# A minibinder for a MazF family toxin, mutant by mutant

Let's begin with the surface the binder covers: one face of a helix, the strands beside it and some surrounding loops, with hydrophobic side chains in the middle and acidic ones at the rim. It belongs to our target, a MazF family toxin from Companilactobacillus.

Target: MNRKTTKSDDILVLYVSFVDSNGGKKRPVLVVETTDDAFTFFSLTTQYDKKSDKIKKQYYKIKKWKKAGLLKQTYVDIGKIREISFKSKIDFYKIGELTIDDITGLSEFIEKFYQ

Starting minibinder, 94 residues: DDEIEKLIRKLYRRIFRLMRKIHDYPKKNPEFGFFKAKKGFFFGGDRERGEEEERKKFVKRIFKLLKFAFRFLKKALKRALKKQYKKELKKRFQ

Backbone model:
Amino acid sequence: MNRKTTKSDDILVLYVSFVDSNGGKKRPVLVVETTDDAFTFFSLTTQYDKKSDKIKKQYYKIKKWKKAGLLKQTYVDIGKIREISFKSKIDFYKIGELTIDDITGLSEFIEKFYQ
Amino acid sequence: DDEIEKLIRKLYRRIFRLMRKIHDYPKKNPEFGFFKAKKGFFFGGDRERGEEEERKKFVKRIFKLLKFAFRFLKKALKRALKKQYKKELKKRFQ
Repeated sequence: MNRKTTKSDDILVLYVSFVDSNGGKKRPVLVVETTDDAFTFFSLTTQYDKKSDKIKKQYYKIKKWKKAGLLKQTYVDIGKIREISFKSKIDFYKIGELTIDDITGLSEFIEKFYQ
Repeated sequence: DDEIEKLIRKLYRRIFRLMRKIHDYPKKNPEFGFFKAKKGFFFGGDRERGEEEERKKFVKRIFKLLKFAFRFLKKALKRALKKQYKKELKKRFQ
């Protein structure tokens, strides 16, 4: 990871792969905070239809996923906040960032979820 | 009305409202507000301590999510203001 926390206010869509894992499977994440030591992200998923109704309630549907660099309809799981240290053996690269519509929509979704 | 101006006004109102919600959140979620005084007389079973620890984790998680939501709105506002500034520059030099 070559990001500096002091420069980035961006809410970024990245692909992440673990170098240690077999095959290095890549998955998309939505980075919401980057420090010198780590970054914090929400998990992204395309597997909406198979989830329980309880889990679906914490999934925000991205409106303009193409403009964010995603290849298909994708959801933000606000219930899975994860942090990864830069000491971990991971590769990642930026594919895009959320549009204003989705930044504001995600913010509203979070507010309404925890009212 | 310009669409970007409408967005900027909406963002200011939402930011102010969310800032107040974040400020008020600790007052509305005190450490002991969900347990009866009778439970406070005992050094309690592990179940009651476990429930309090889970409640504290939940409250802290919600607070963190609200702060992310606030950062999201500030980022959206910065982007909207930049678009407005660029639009004004184009009008004045075309």

Every structure and outcome here is computed, with no experiment behind it.

The binder lays its third helix across the target's Val32, Phe42 and the helix running from Ile100 to Tyr114. Its first helix reaches the target's Thr104 and Glu111. We compare each mutant with its parent, the best design so far.

## L73Y

The bottom line on L73Y is much poorer predicted binding. Binder Leu73, in helix 3, rests against target Thr104 and Ser107. With tyrosine, the binder cannot be placed reliably, which suggests a snug site that suits leucine's shape and cannot take a long, rigid ring. We keep leucine.

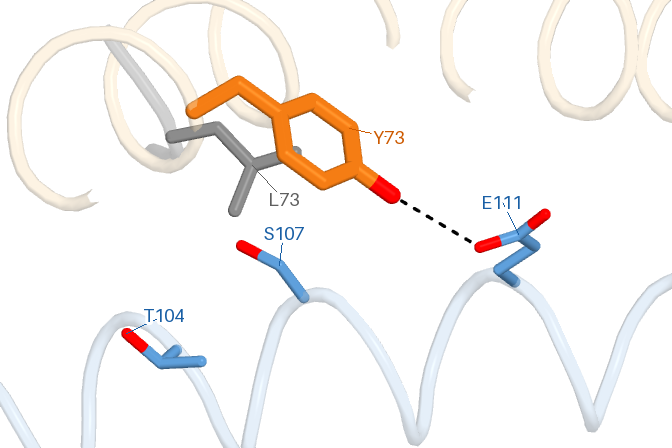
Here is L73Y, with the old side chain gray, the new one orange, and target Thr104, Ser107 and Glu111 blue. Only one of the repeated predictions is pictured each time, with dashes for its possible hydrogen bonds; the description keeps to bonds found in a majority of the models.

## L65M

With L65M, the binder is predicted to rank above the parent. In helix 3, Leu65 touches target Phe42, Ile81 and Tyr114. Methionine keeps both aromatic partners and trades Ile81 for Ile110. Its flexible, unbranched chain may settle more easily into this hydrophobic patch. This mutant becomes the parent.

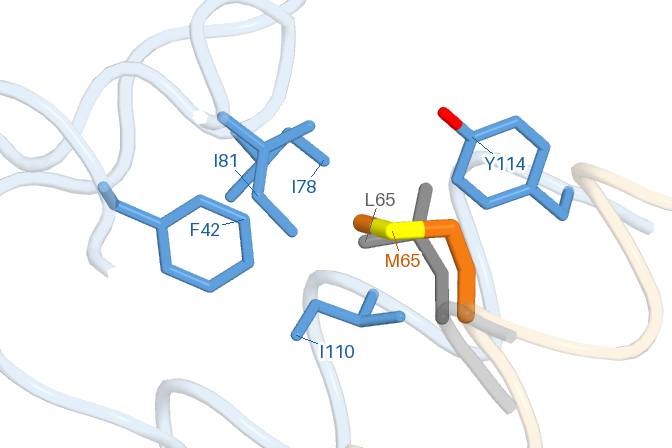
L65M is shown with target Phe42, Ile78, Ile81, Ile110 and Tyr114.

## R14H/K78F/R79F

Against this target, R14H/K78F/R79F is modelled as a far worse binder than the parent. In helix 1, His14 swaps a hydrogen bond to the target's Thr104 backbone for one to Glu108. In helix 3, Phe78 gives up a salt bridge with target Asp9, while Phe79 still touches target Ile100 but loses the hydrogen bond to the Leu98 backbone.

Removing positive charge beside an acidic rim plausibly hurts, though salt bridges also rearrange elsewhere and we cannot blame any one mutation. All three are dropped.

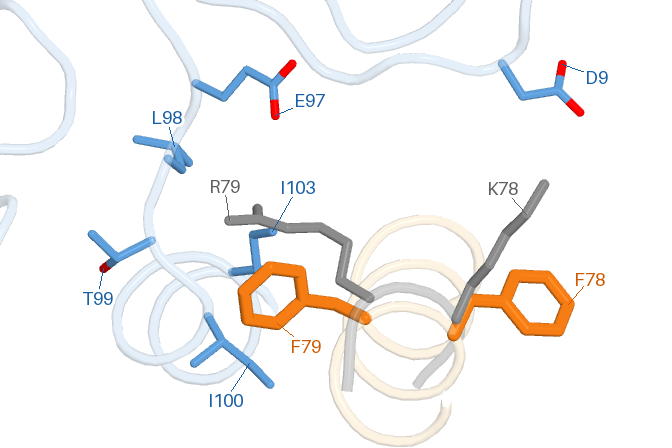
R79F and K78F appear with target Asp9, Glu97, Leu98 and Ile100.

## L7K/K21L/F72L

L7K/K21L/F72L is expected to make the design bind worse. In helix 1, Lys7 loses leucine's contact with target Ile100, and position 21 only grazes the target either way. In helix 3, Leu72 retains target Ile11, Ile103, Leu106 and Ser107 but no longer reaches Val32, Phe42 or Ile110. An underfilled pocket is a reasonable guess, although F72L is not isolated. The parent stays.

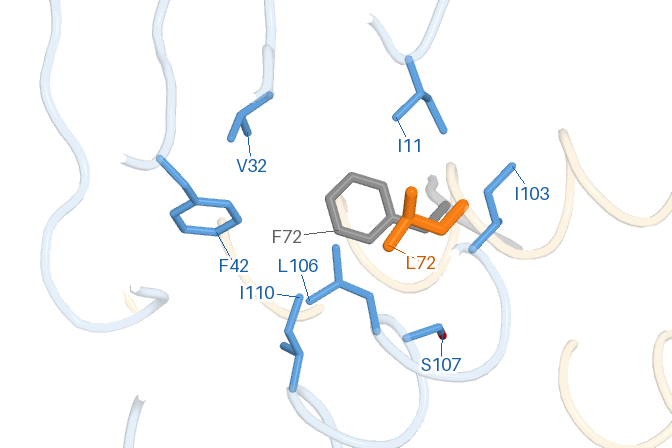
F72L is shown among target Ile11, Val32, Phe42, Ile103, Leu106, Ser107 and Ile110.

## L73Y alongside Met65

For L73Y on the Met65 parent, the verdict is far poorer predicted binding. Leucine's fit against target Thr104 and Ser107 again gives way to an uncertain complex, so the methionine apparently cannot compensate. Leucine stays.

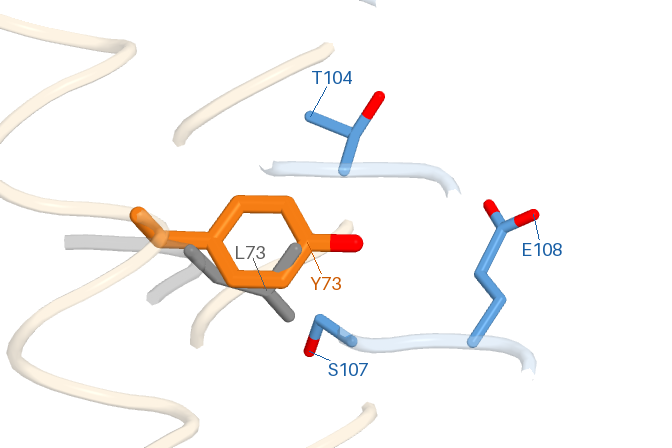
L73Y appears beside target Thr104, Ser107 and Glu108.

## L73I

With L73I, we expect the binder to rank below the parent. Isoleucine still touches target Thr104 and Ser107, and binder Arg14 even gains a salt bridge with target Glu111, so the contacts don't explain the loss. Perhaps branching next to the backbone fits this helical site less well. We keep the parent.

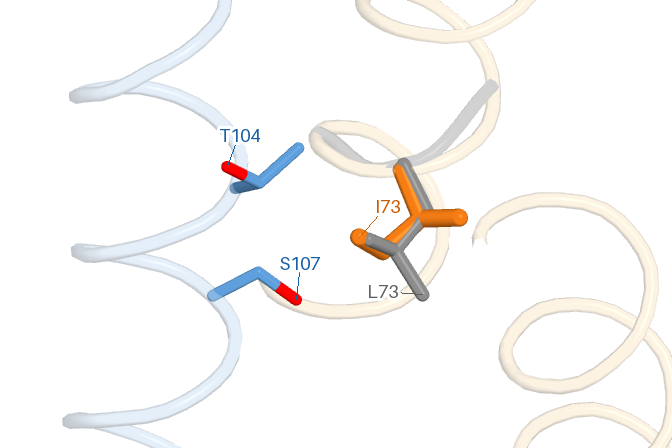
L73I is shown with target Thr104 and Ser107.

## L11V

The L11V mutant is computed to be a worse binder than the parent. Both leucine and valine at this helix 1 position only brush target Thr104, and no lost contact accounts for the result. Valine may support the binder's own helix less well. It is not kept.

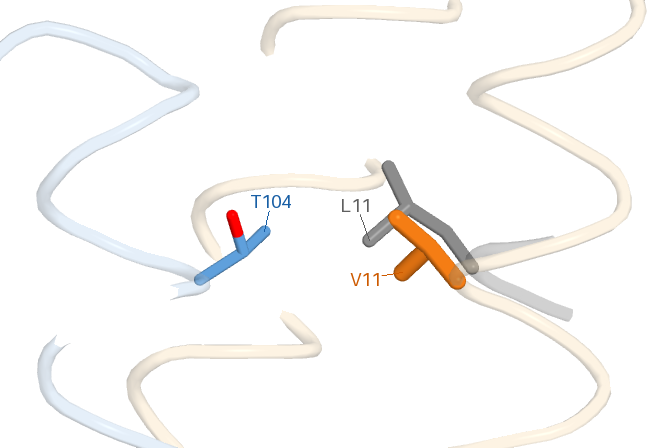
L11V appears with target Thr104.

## K21R/L73F/K83Q

K21R/L73F/K83Q makes the design bind far worse in the prediction. In the parent, binder Lys21 skims target Glu111 and Gln115, Leu73 meets target Thr104 and Ser107, and Lys83 leans on target Ile100. The mutant has no dependable binding geometry. A ring at position 73 echoes the tyrosine results, but the other mutations may contribute. None is carried forward.

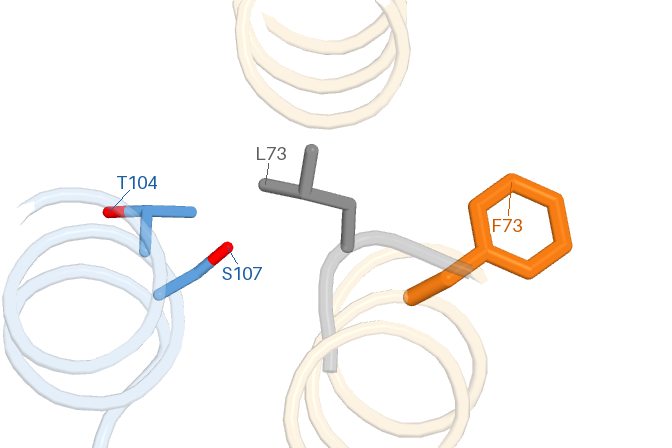
L73F is laid onto the parent's pose beside target Thr104 and Ser107.

## M65I

The bottom line on M65I is much weaker predicted binding. Isoleucine touches the same target residues as methionine, Phe42, Ile110 and Tyr114, so the partners alone don't explain it. Since methionine also outranks leucine, we can infer that an unbranched chain fits best of the three. Met65 stays.

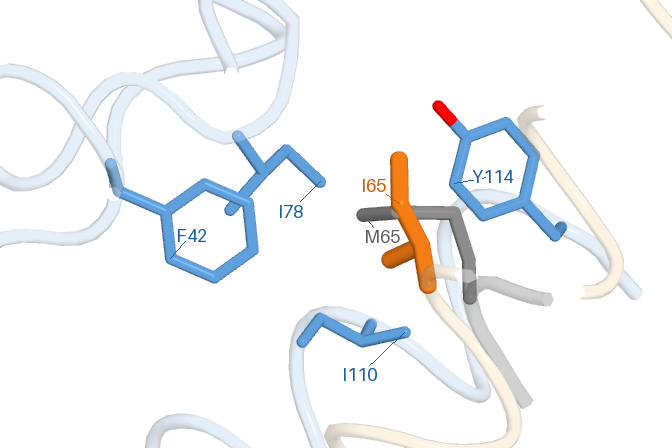
M65I is shown with target Phe42, Ile78, Ile110 and Tyr114.

## L66F

With L66F, the binder is predicted to rank alongside the parent. This helix 3 side chain shifts from target Glu111 to Tyr114, possibly an even trade. A ring is tolerated here, but the parent keeps Leu66.

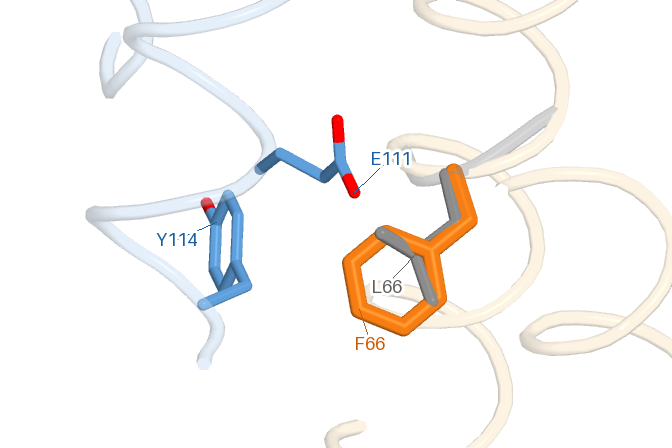
L66F appears with target Glu111 and Tyr114.

## A69N/F72H/A80M

The A69N/F72H/A80M mutant is modelled as a much worse binder than the parent. All three sites lie in helix 3. Ala69 sits against target Ser107 and Ile110, its backbone hydrogen-bonded to that serine; Phe72 fills the hydrophobic pocket; and Ala80 just reaches target Ile100.

No trustworthy complex emerges for the mutant. Asparagine may crowd a close approach, and histidine may be too polar for the pocket, but we cannot separate the effects. The parent stands.

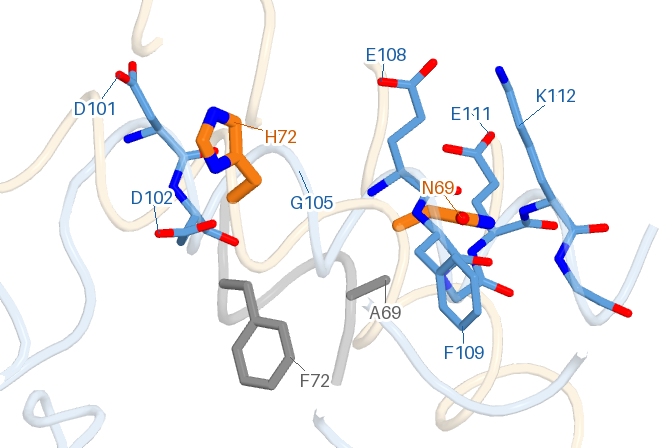
F72H and A69N are laid onto the parent's pose, with target residues including Gly105, Glu108, Phe109, Ile110 and Glu111.

## L18I

L18I is expected to make the design bind much worse. Leu18, in helix 1, lies against target Glu111, and with isoleucine the binder's placement becomes uncertain. These side chains are isomers, so the cause is probably shape or helix preference. We retain leucine.

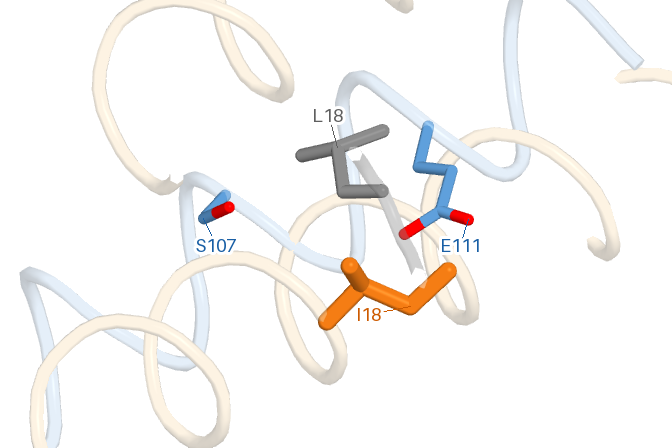
L18I is overlaid on the parent's pose near target Ser107 and Glu111.

## G40N/D46R/K75R

For G40N/D46R/K75R, the verdict is improved predicted binding. Binder positions 40, in helix 2, and 46, in helix 3, make no lasting target contact before or after. Further along helix 3, Lys75 touches target Asp9 and Ile11 and hydrogen-bonds to the Asp9 backbone. Arginine keeps Ile11 and exchanges Asp9 for salt bridges with target Asp10 and Glu97.

Its broad, charged tip seems well suited to spanning these acidic loops, although no mutant tests it alone. All three mutations enter the new parent.

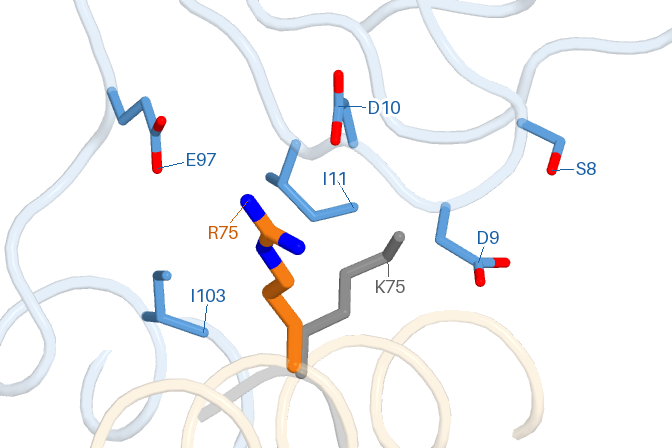
K75R is shown with target Asp9, Asp10, Ile11 and Glu97.

## K39Y/V59A/I62Q

With K39Y/V59A/I62Q, we expect the binder to rank about level with the parent. Binder positions 39 and 59 have no persistent hold on the target either way. In helix 3, Gln62 preserves isoleucine's packing against target Tyr114 and adds a hydrogen bond to its backbone. Meanwhile, binder Phe72 slips from target Ile11 and Ser107, so gains and losses may cancel. The parent is unchanged.

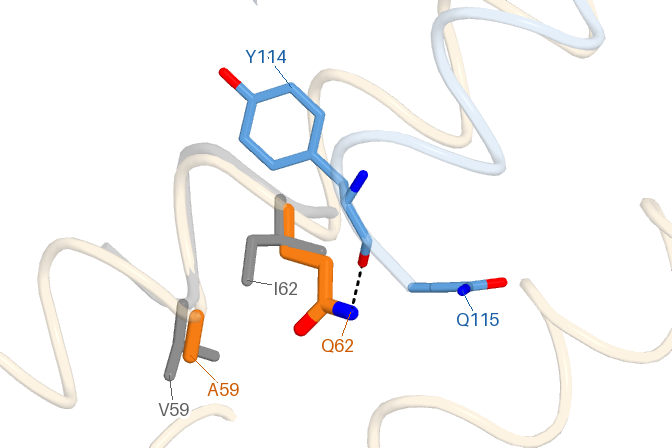
I62Q and V59A appear with target Tyr114 and Gln115.

## L73Y alongside Met65 and Arg75

On this background, L73Y is computed to be a far worse binder than the parent. Where leucine meets target Thr104 and Ser107, tyrosine again leaves no reliable arrangement. The new salt bridges apparently cannot offset a misfit here, and we keep leucine.

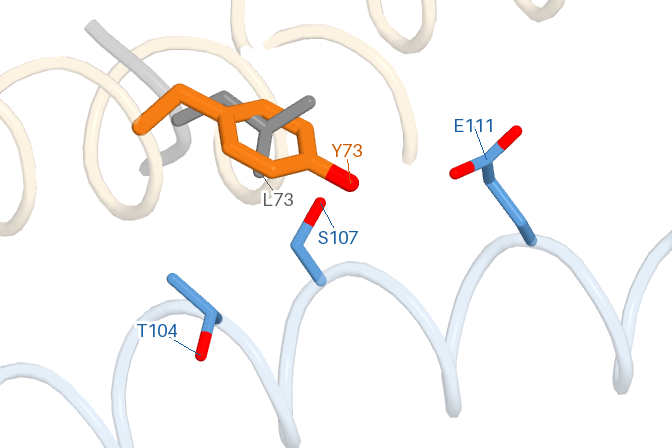
L73Y is laid onto the parent's pose beside target Thr104, Ser107 and Glu111.

## I62Q

I62Q alone makes essentially no difference to predicted binding. Glutamine again keeps the contact with target Tyr114 and adds the backbone hydrogen bond. That bond may only repay the cost of taking a polar group out of water. Ile62 stays.

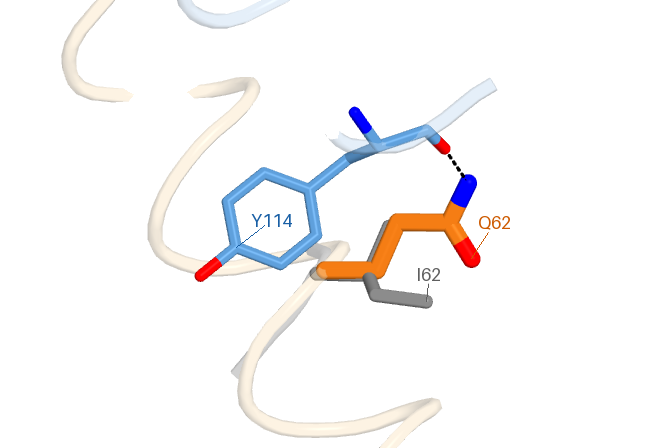
I62Q is shown with target Tyr114.

## F72G/L73Y/K90E

The bottom line on F72G/L73Y/K90E is far poorer predicted binding. Glycine removes the binder's ring from the hydrophobic pocket, tyrosine replaces the leucine facing target Thr104 and Ser107, and binder Lys90 has no stable target contact to lose. The mutant cannot be positioned with confidence. L73Y does that by itself, so we learn little about its companions. We keep the parent.

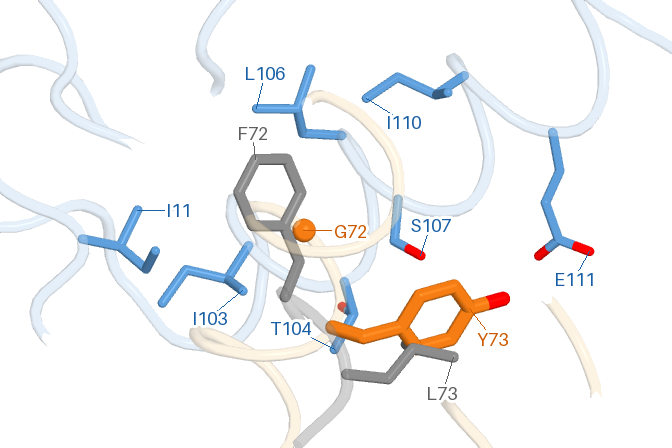
F72G and L73Y are overlaid on the parent's pose with target Ile11, Ile103, Thr104, Leu106, Ser107 and Ile110.

## What this target wants

The best design overall carries G40N/D46R/L65M/K75R. It is predicted to bind better than the starting design, with a confidently modelled interface.

Its sequence: DDEIEKLIRKLYRRIFRLMRKIHDYPKKNPEFGFFKAKKNFFFGGRRERGEEEERKKFVKRIFKMLKFAFRFLKRALKRALKKQYKKELKKRFQ

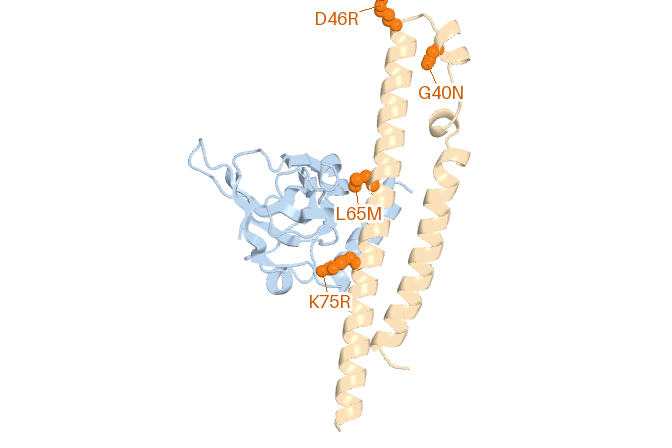
The whole complex shows the target in pale blue and the binder in pale orange, with side chains that differ from the start as orange spheres.

The predictions favor a closely fitted hydrophobic face on binder helix 3. That means flexible Met65 against target Phe42, Ile110 and Tyr114, and Leu73 against target Thr104 and Ser107. Small Ala69 and aromatic Phe72 also look worth keeping, though they change only in combined mutants. On helix 1, leucine is preferred at positions 11 and 18.

At the acidic rim, the favored design is positively charged: binder Arg71 pairs with target Glu33, Arg75 with target Asp10 and Glu97, and Arg79 with target Glu97 and the Leu98 backbone. Binder position 62 accepts glutamine and position 66 phenylalanine, without predicted gain.

The predictions argue against a ring at binder position 73, against isoleucine at 18, 65 or 73 and valine at 11, and more tentatively against stripping positive charge from the rim. On this surface, the shape of a side chain seems to matter even when its hydrophobicity hardly changes.